# Walking a nanobody across the surface of RNA-binding protein S4

The target is RNA-binding protein S4 from Actinomycetota, possibly only one domain of it.

Target sequence: MRDIEVGAGGIRLGQLLKLADLVETGGDAKELIADGEVRVNGEVERRRGRQLVRGDVVALGGRRCRVA

Starting nanobody sequence: QVQLQESGGGLVQAGGSLRLSCAASGRTSTIKLTGWFRQAPGKEREFVTAIRVSDGSTNYADSVKGRFTISRDNAKNTAYLQMNSLKPEDTAVYYCAGSYLSTGSSEEDYLYWGQGTQVTVSS

A model of the two together, with the target as the first chain:
């Protein structure tokens, strides 16, 4: 599981997916989140603007990352 | 949601041919790569081949090069696996898989999976 360093203001879910290279484009992130394919701390999240904080774990398919 | 359905599996003698199909339905716009994996009894599931939706680029495992051909009918959202010169070691459950990524040969690169279709090659 990779740690993804973010600034003091945190990061939104769609931005995190791109930063962590879990998706190729922002459009991909939008579609995959809306389709219920992305989990935050084990629960499906459908809002690409979900504010993440350090310690949050984001999963898509077999890949996971943690906000650091 | 995306659903993948394999068909075309069965029993065939060594040296024979078989064609598998993988029909995709639902919200297929997220699929950039369609591939096939297989799992023989007692073994881990392994990559067989994949085709990129955008340009038809293909990748094959060394064990199937020259014998298997992947293709895609974009109008039908269906991928095909033509298997020629089959050997007993090709016996496995074959799984269709789809990915939101444009490349990948590992299981974790694929998000969508079919239920599998049995291929048995008798000597």
């Amino acid at each position: 599981m990779r740690d993804i360093e973010v600034g003091a203001g945190g990061i939104r879910l769609g931005q995190l997916l791109k930063l962590a290279d879990l998706v190729e484009t922002g459009g991909d992130a939008k579609e995959l989140i809306a389709d219920g394919e992305v989990r935050v701390n084990g629960e499906v999240e459908r809002r690409r603007g979900r504010q993440l904080v350090r310690g949050d774990v984001v999963a898509l398919g077999g890949r996971r990352c943690r906000v650091a | 949601q995306v659903q993948l359905q394999e068909s075309g599996g069965g029993l065939v003698q060594a040296g024979g041919s078989l064609r598998l199909s993988c029909a995709a339905s639902g919200r297929t716009s997220t699929i950039k790569l369609t591939g096939w994996f297989r799992q023989a009894p007692g073994k881990e599931r392994e990559f067989v081949t994949a085709i990129r939706v955008s340009d038809g680029s293909t990748n094959y495992a060394d064990s199937v090069k020259g014998r298997f051909t992947i293709s895609r009918d974009n109008a039908k959202n269906t991928a095909y696996l033509q298997m020629n010169s089959l050997k007993p070691e090709d016996t496995a459950v074959y799984y269709c898989a789809g990915s939101y990524l444009s490349t990948g040969s590992s299981e974790e690169d694929y998000l969508y999976w079919g239920q599998g279709t049995q291929v048995t090659v008798s000597s």

Every structure and every effect on binding described here came from a prediction model, not from a laboratory test.

## 1. Thr30Asn

The first variant carried Thr30Asn, a swap in the binder's CDR1 loop (numbering runs straight along each chain). Its predicted affinity was about the same as that of the template, here the starting design, which therefore stayed in place. Thr30 had rested against the target's Glu31 and Leu32, while the model could not place Asn30 reliably. The two side chains are similar in size and both polar, which may be why little changed.

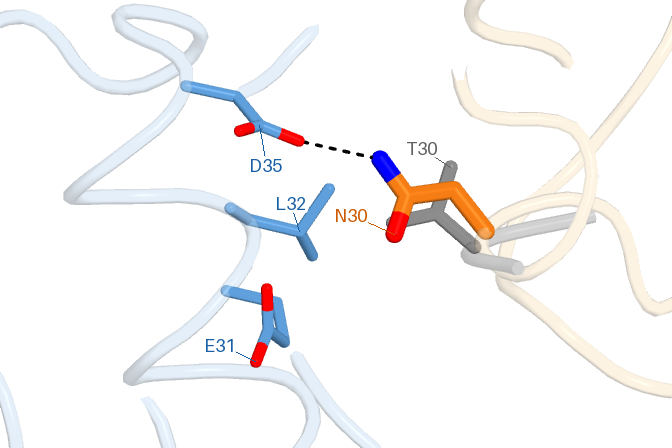
Close-up of Thr30Asn, with the old side chain in gray, the new one in orange and the target's Glu31, Leu32 and Asp35 in blue. The close-ups each come from a single predicted structure, whose polar contacts are dashed; a bond that most other predictions lack is treated as absent in the text.

## 2. Ser29Val

Next came Ser29Val, one position earlier in CDR1. Computed binding was essentially unchanged, and the template was kept. Ser29 had hydrogen-bonded to the target's Glu31. Valine has no polar group in its side chain to replace that bond, and its position was modelled without confidence. The hydrogen bond probably contributed little to the prediction.

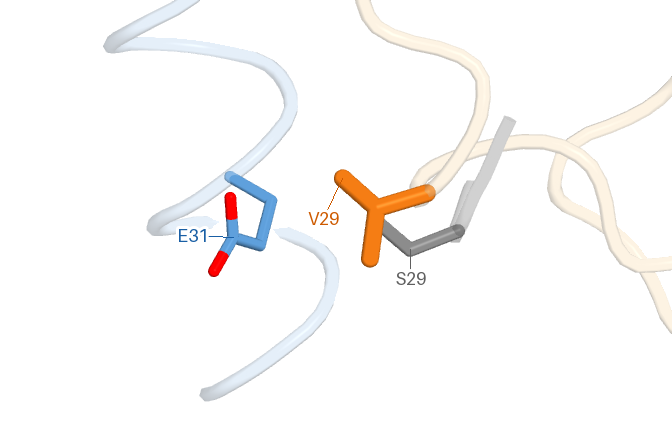
Close-up of Ser29Val beside the target's Glu31.

## 3. Tyr112Ser

This variant moved to the far end of CDR3 with Tyr112Ser. In silico it performed on a par with the template, which was retained. Tyr112 had only grazed the target's Leu32 and Glu37, and the smaller Ser112 made no lasting contact. Elsewhere, the backbone of the binder's Gln1 gained a hydrogen bond to the target's Asp35. With so little contact at the start, there was presumably little for the swap to lose.

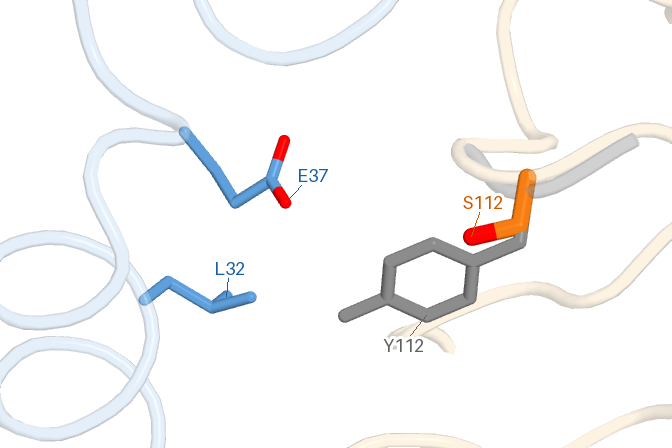
Close-up of Tyr112Ser near the target's Leu32 and Glu37.

## 4. Ser102Lys/Tyr112Arg

Two CDR3 swaps were made together, Ser102Lys and Tyr112Arg, each adding a positive charge. The pair left predicted affinity level with the template, which did not change. Ser102 had bonded to the target's Glu24 through both its backbone and its side chain; Lys102 formed a salt bridge with Glu24 instead. Arg112 formed another with the target's Glu37, but the binder's Leu111 lost its packing on that same residue. The new charge pairs may simply have offset what was given up.

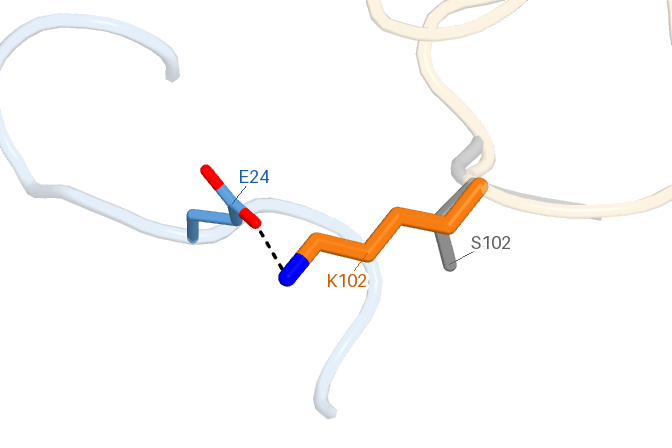
Close-up of Ser102Lys at the target's Glu24, with the old binder laid onto the new pose.

## 5. Tyr100Pro

Tyr100Pro replaced a large aromatic residue near the start of CDR3. The variant outperformed the template in silico and became the new template. Tyr100's side chain had hydrogen-bonded to the backbone of the target's Leu22 and packed on Leu32 and Leu60; Pro100 touched only Leu32. In CDR1, Arg27 gained packing on the target's Glu31, while Lys32 lost its salt bridge with Glu24. On balance contacts were lost, so they do not explain the gain.

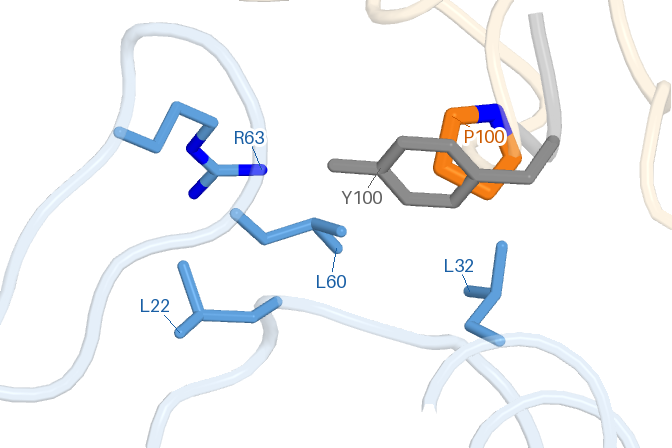
Close-up of Tyr100Pro near the target's Leu22, Leu32, Leu60 and Arg63.

## 6. Arg27Leu/Asp109Thr

This variant removed a charge from each of two loops, with Arg27Leu in CDR1 and Asp109Thr in CDR3. It was predicted to bind much more weakly, and the template stood. Arg27 had formed a salt bridge with the target's Asp35 and packed on Glu31 as well, whereas Asp109 had only brushed the target's Arg63. Neither replacement was placed with confidence. An uncharged leucine cannot pair with Asp35, which may account for part of the drop, but the test does not separate the two swaps.

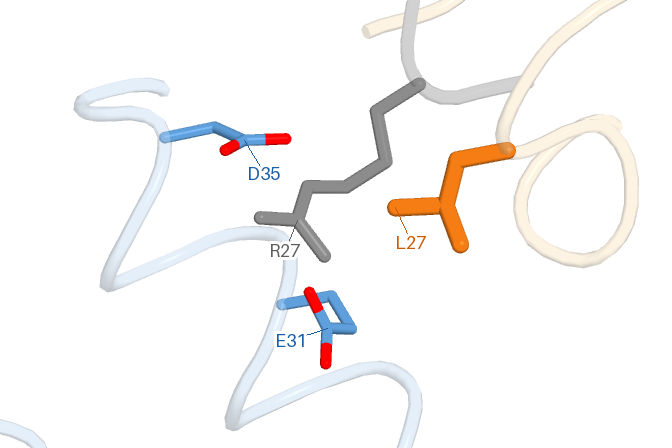
Close-up of Arg27Leu facing the target's Glu31 and Asp35.

## 7. Ser102Tyr/Glu108Ser

Both swaps here, Ser102Tyr and Glu108Ser, sat in CDR3. Together they were computed to be unfavorable, and the template was not replaced. Ser102 had held the target's Glu24 through backbone and side-chain hydrogen bonds, while Glu108 lay loosely against Gly62 and Arg63. Neither new side chain settled into a reliable position. Losing the bonds to Glu24 may have contributed, though the cost cannot be assigned to one swap.

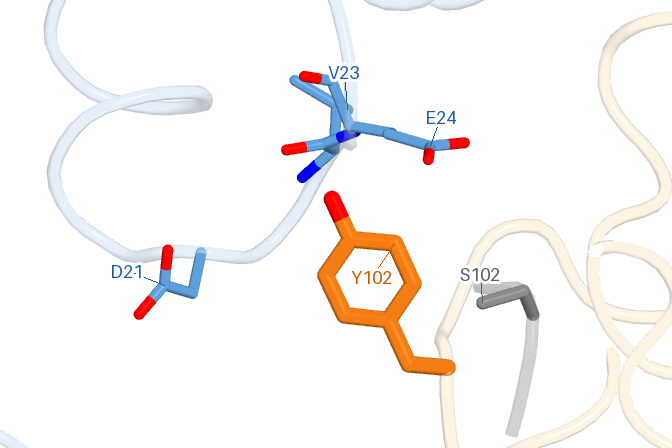
Close-up of Ser102Tyr near the target's Asp21, Val23 and Glu24.

## 8. Thr30Tyr

Position 30 in CDR1 was revisited with Thr30Tyr. Predicted affinity decreased sharply, so the template remained. Thr30 had packed on the target's Glu31 and Leu32, and the model found no dependable position for Tyr30. The similarly sized Asn30 had also lacked a reliable position, without a penalty, so tyrosine's bulk is a plausible reason for the difference.

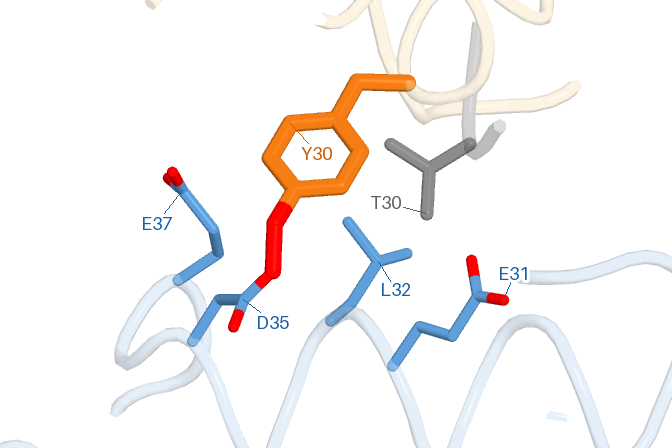
Close-up of Thr30Tyr near the target's Glu31, Leu32, Asp35 and Glu37.

## 9. Thr30Leu/Glu108Pro

This variant paired Thr30Leu in CDR1 with Glu108Pro in CDR3. It was predicted to bind more tightly than the template and took its place. Leu30 packed on the target's Asp28 and Leu32, and the backbone of Pro108 hydrogen-bonded to the backbone of Gly62. Arg27 added a salt bridge with the target's Glu31, and Lys32 regained one with Glu24. In exchange, Ser29 lost its hydrogen bond to Glu31, and the backbone of Ser102 lost its bond to Glu24. Greasy leucine probably suits Leu32 better than threonine does, but the two swaps were not tested apart.

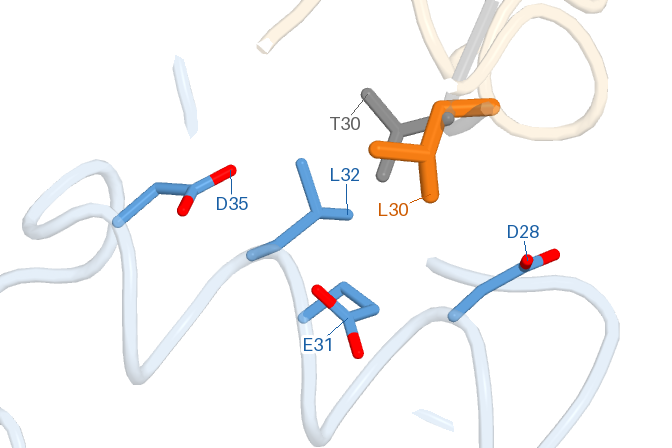
Close-up of Thr30Leu near the target's Asp28, Glu31, Leu32 and Asp35.

## 10. Ser106Asp

Ser106Asp put a negative charge in the middle of CDR3. The swap was computed to be favorable, and the variant became the template. Neither Ser106 nor Asp106 made a steady contact with the target. The visible change was at the binder's Asp109, whose side chain gained a hydrogen bond to the backbone of Gly62 and packed on Arg63. The added negative charge might favor the neighborhood of the positive Arg63, but no direct contact shows it.

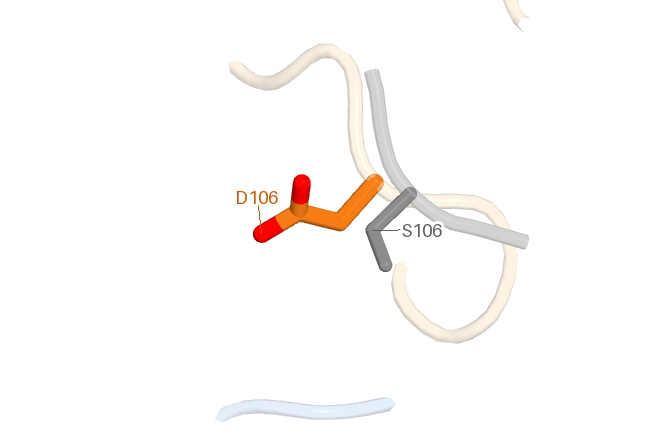
Close-up of Ser106Asp, with no target residue near enough to be drawn.

## 11. Ser102His

Ser102His returned to a CDR3 position that, in the current template, had no steady contact with the target. The variant underperformed in silico and was not carried forward. His102 did gain a contact, packing on the target's Glu24. The contacts therefore leave the lower prediction unexplained, and they show that an added contact need not mean a better computed result.

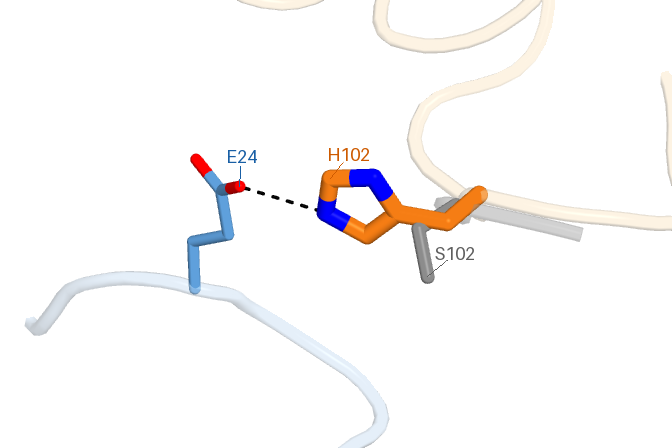
Close-up of Ser102His beside the target's Glu24.

## 12. Leu111Tyr/Tyr112Lys

Neighboring residues at the end of CDR3 changed together, Leu111Tyr and Tyr112Lys. Computed binding went up, and this variant became the template. Leu111 had packed only on the target's Glu37; Tyr111 reached Leu32, Glu37 and Leu60. Tyr112 had barely met Leu32, whereas Lys112 formed a salt bridge with Glu37.

The whole pose also shifted. The binder's Leu101 moved from the target's Arg63 to Val23, Ser102's backbone bonded to Glu24 again, and Gln1's side chain bonded to the backbone of Asp35. Lys32 let go of Glu24. Lysine's charge is a natural match for Glu37, but the shared gain cannot be divided here.

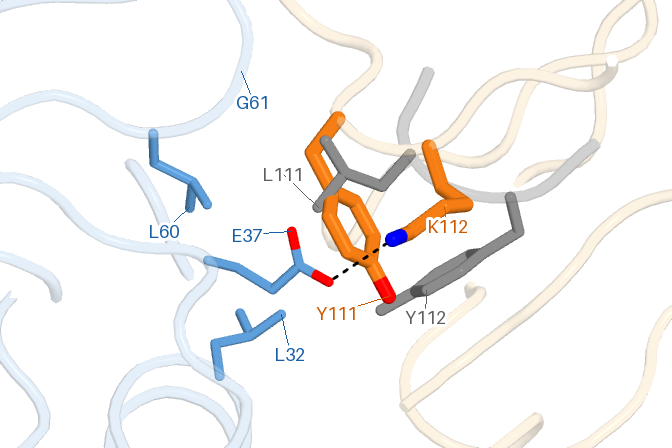
Close-up of Leu111Tyr/Tyr112Lys near the target's Leu32, Glu37, Leu60 and Gly61.

## 13. Asp109Glu

Asp109Glu lengthened an acidic side chain in CDR3 without changing its charge. Predicted affinity held steady, and the template stayed. Asp109 had formed a salt bridge with the target's Arg63; Glu109 only packed on it. Asp106 lost its own salt bridge with Arg63, and Pro108 its packing there. Keeping the negative charge may have been enough, since losing these contacts carried no computed penalty.

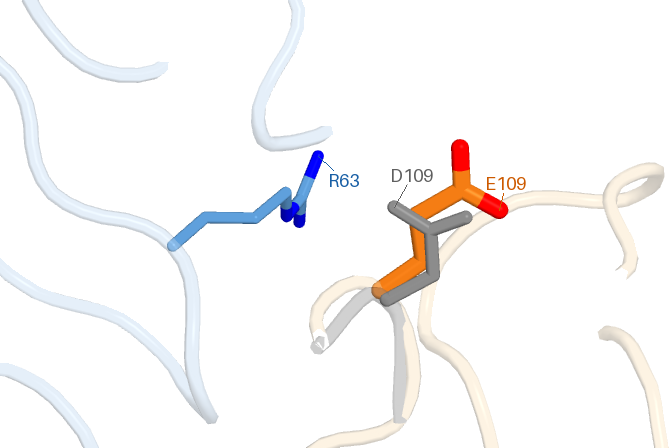
Close-up of Asp109Glu at the target's Arg63.

## 14. Leu101Asp

Leu101Asp exchanged a greasy CDR3 side chain for an acidic one. The variant was predicted to bind far more weakly, leaving the template unchanged. Leu101 had packed on the target's Val23. Asp101 formed a salt bridge with Arg63 but also sat close to Glu24, which carries the same charge. Asp106 and Pro108 lost contacts with Arg63, yet the previous variant lost the same ones at no cost. Repulsion from Glu24 is a likelier contributor.

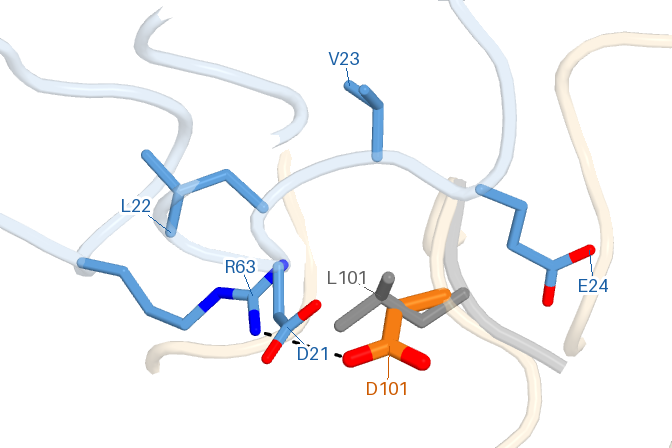
Close-up of Leu101Asp near the target's Asp21, Leu22, Val23, Glu24 and Arg63.

## 15. Lys112Tyr

Lys112Tyr put the original tyrosine back at position 112, now beside Tyr111. It was computed to be strongly unfavorable, and the template was kept. Lys112's salt bridge with the target's Glu37 gave way to packing by Tyr112. Tyr111 left Glu37, packed on Gly61 and hydrogen-bonded through its side chain to the backbone of Leu22, while Lys32 regained a salt bridge with Glu24. These gains did not compensate in the prediction, perhaps because neutral tyrosine cannot pair with Glu37's charge.

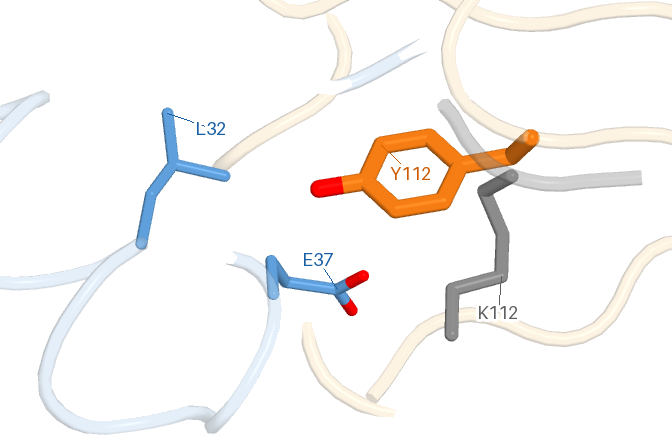
Close-up of Lys112Tyr near the target's Leu32 and Glu37.

## 16. Leu101His/Lys112Arg

The last variant joined Leu101His to Lys112Arg, both in CDR3. Its predicted affinity fell a long way below the template's, which again stayed. Arg112 preserved the salt bridge with the target's Glu37. His101 gave up Val23 and instead packed on Asp21, with hydrogen bonds to that residue's backbone and side chain. Exchanging a greasy side chain for a polar one may have hurt, but the swaps were not separated.

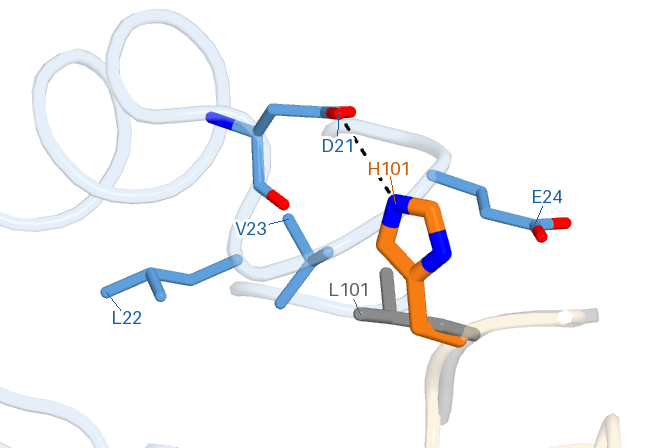
Close-up of Leu101His near the target's Asp21, Leu22, Val23 and Glu24.

## The final design

The best design overall was the Leu111Tyr/Tyr112Lys variant, which also carried Thr30Leu, Tyr100Pro, Ser106Asp and Glu108Pro. It was predicted to bind far more tightly than the starting nanobody, with a confidently modelled interface.

Final nanobody sequence: QVQLQESGGGLVQAGGSLRLSCAASGRTSLIKLTGWFRQAPGKEREFVTAIRVSDGSTNYADSVKGRFTISRDNAKNTAYLQMNSLKPEDTAVYYCAGSPLSTGSDEPDYYKWGQGTQVTVSS

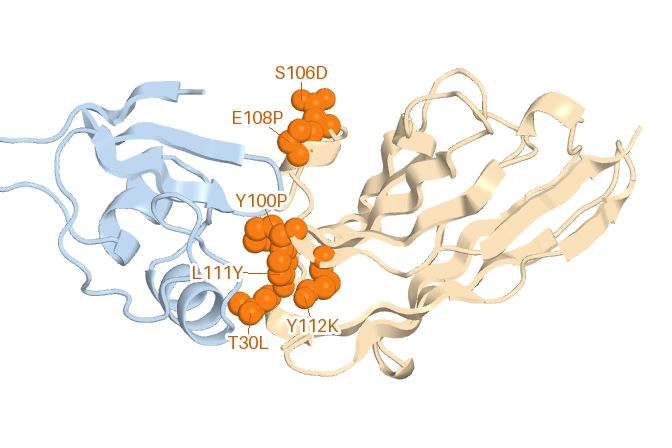
The whole final complex, with the target in pale blue, the binder in pale orange and the side chains that differ from the start as orange spheres.

## What this target wants from a binder

The target offers a largely acidic face (Glu24, Asp28, Glu31, Asp35, Glu37) with greasy spots at Val23, Leu32 and Leu60, and a basic edge at Arg63. The predictions favor a binder that matches each part.

In CDR1, they favor a positive charge at position 27, facing Glu31 and Asp35, although its removal was tested only alongside another swap. Lys32, opposite Asp28, fits the same pattern but was never varied. Position 30 appears to suit a mid-sized greasy residue such as leucine, which arrived together with Pro108; bulky tyrosine is best avoided. The hydrogen bond from Ser29 seems dispensable.

In CDR3, proline was favored over tyrosine at position 100, for reasons the contacts do not show. Position 101 should stay greasy against Val23, and an acid there is to be avoided. Serine remains the safest choice at 102: histidine lowered the prediction, tyrosine did so in a pair, and lysine was neutral in a pair. Near Arg63, an acid at 106 helped, and either acid served at 109. At the loop's end, the predictions favor Tyr111 over Leu32 and Leu60 together with Lys112 against Glu37. Restoring Tyr112 was costly, which supports the lysine itself, at least beside Tyr111.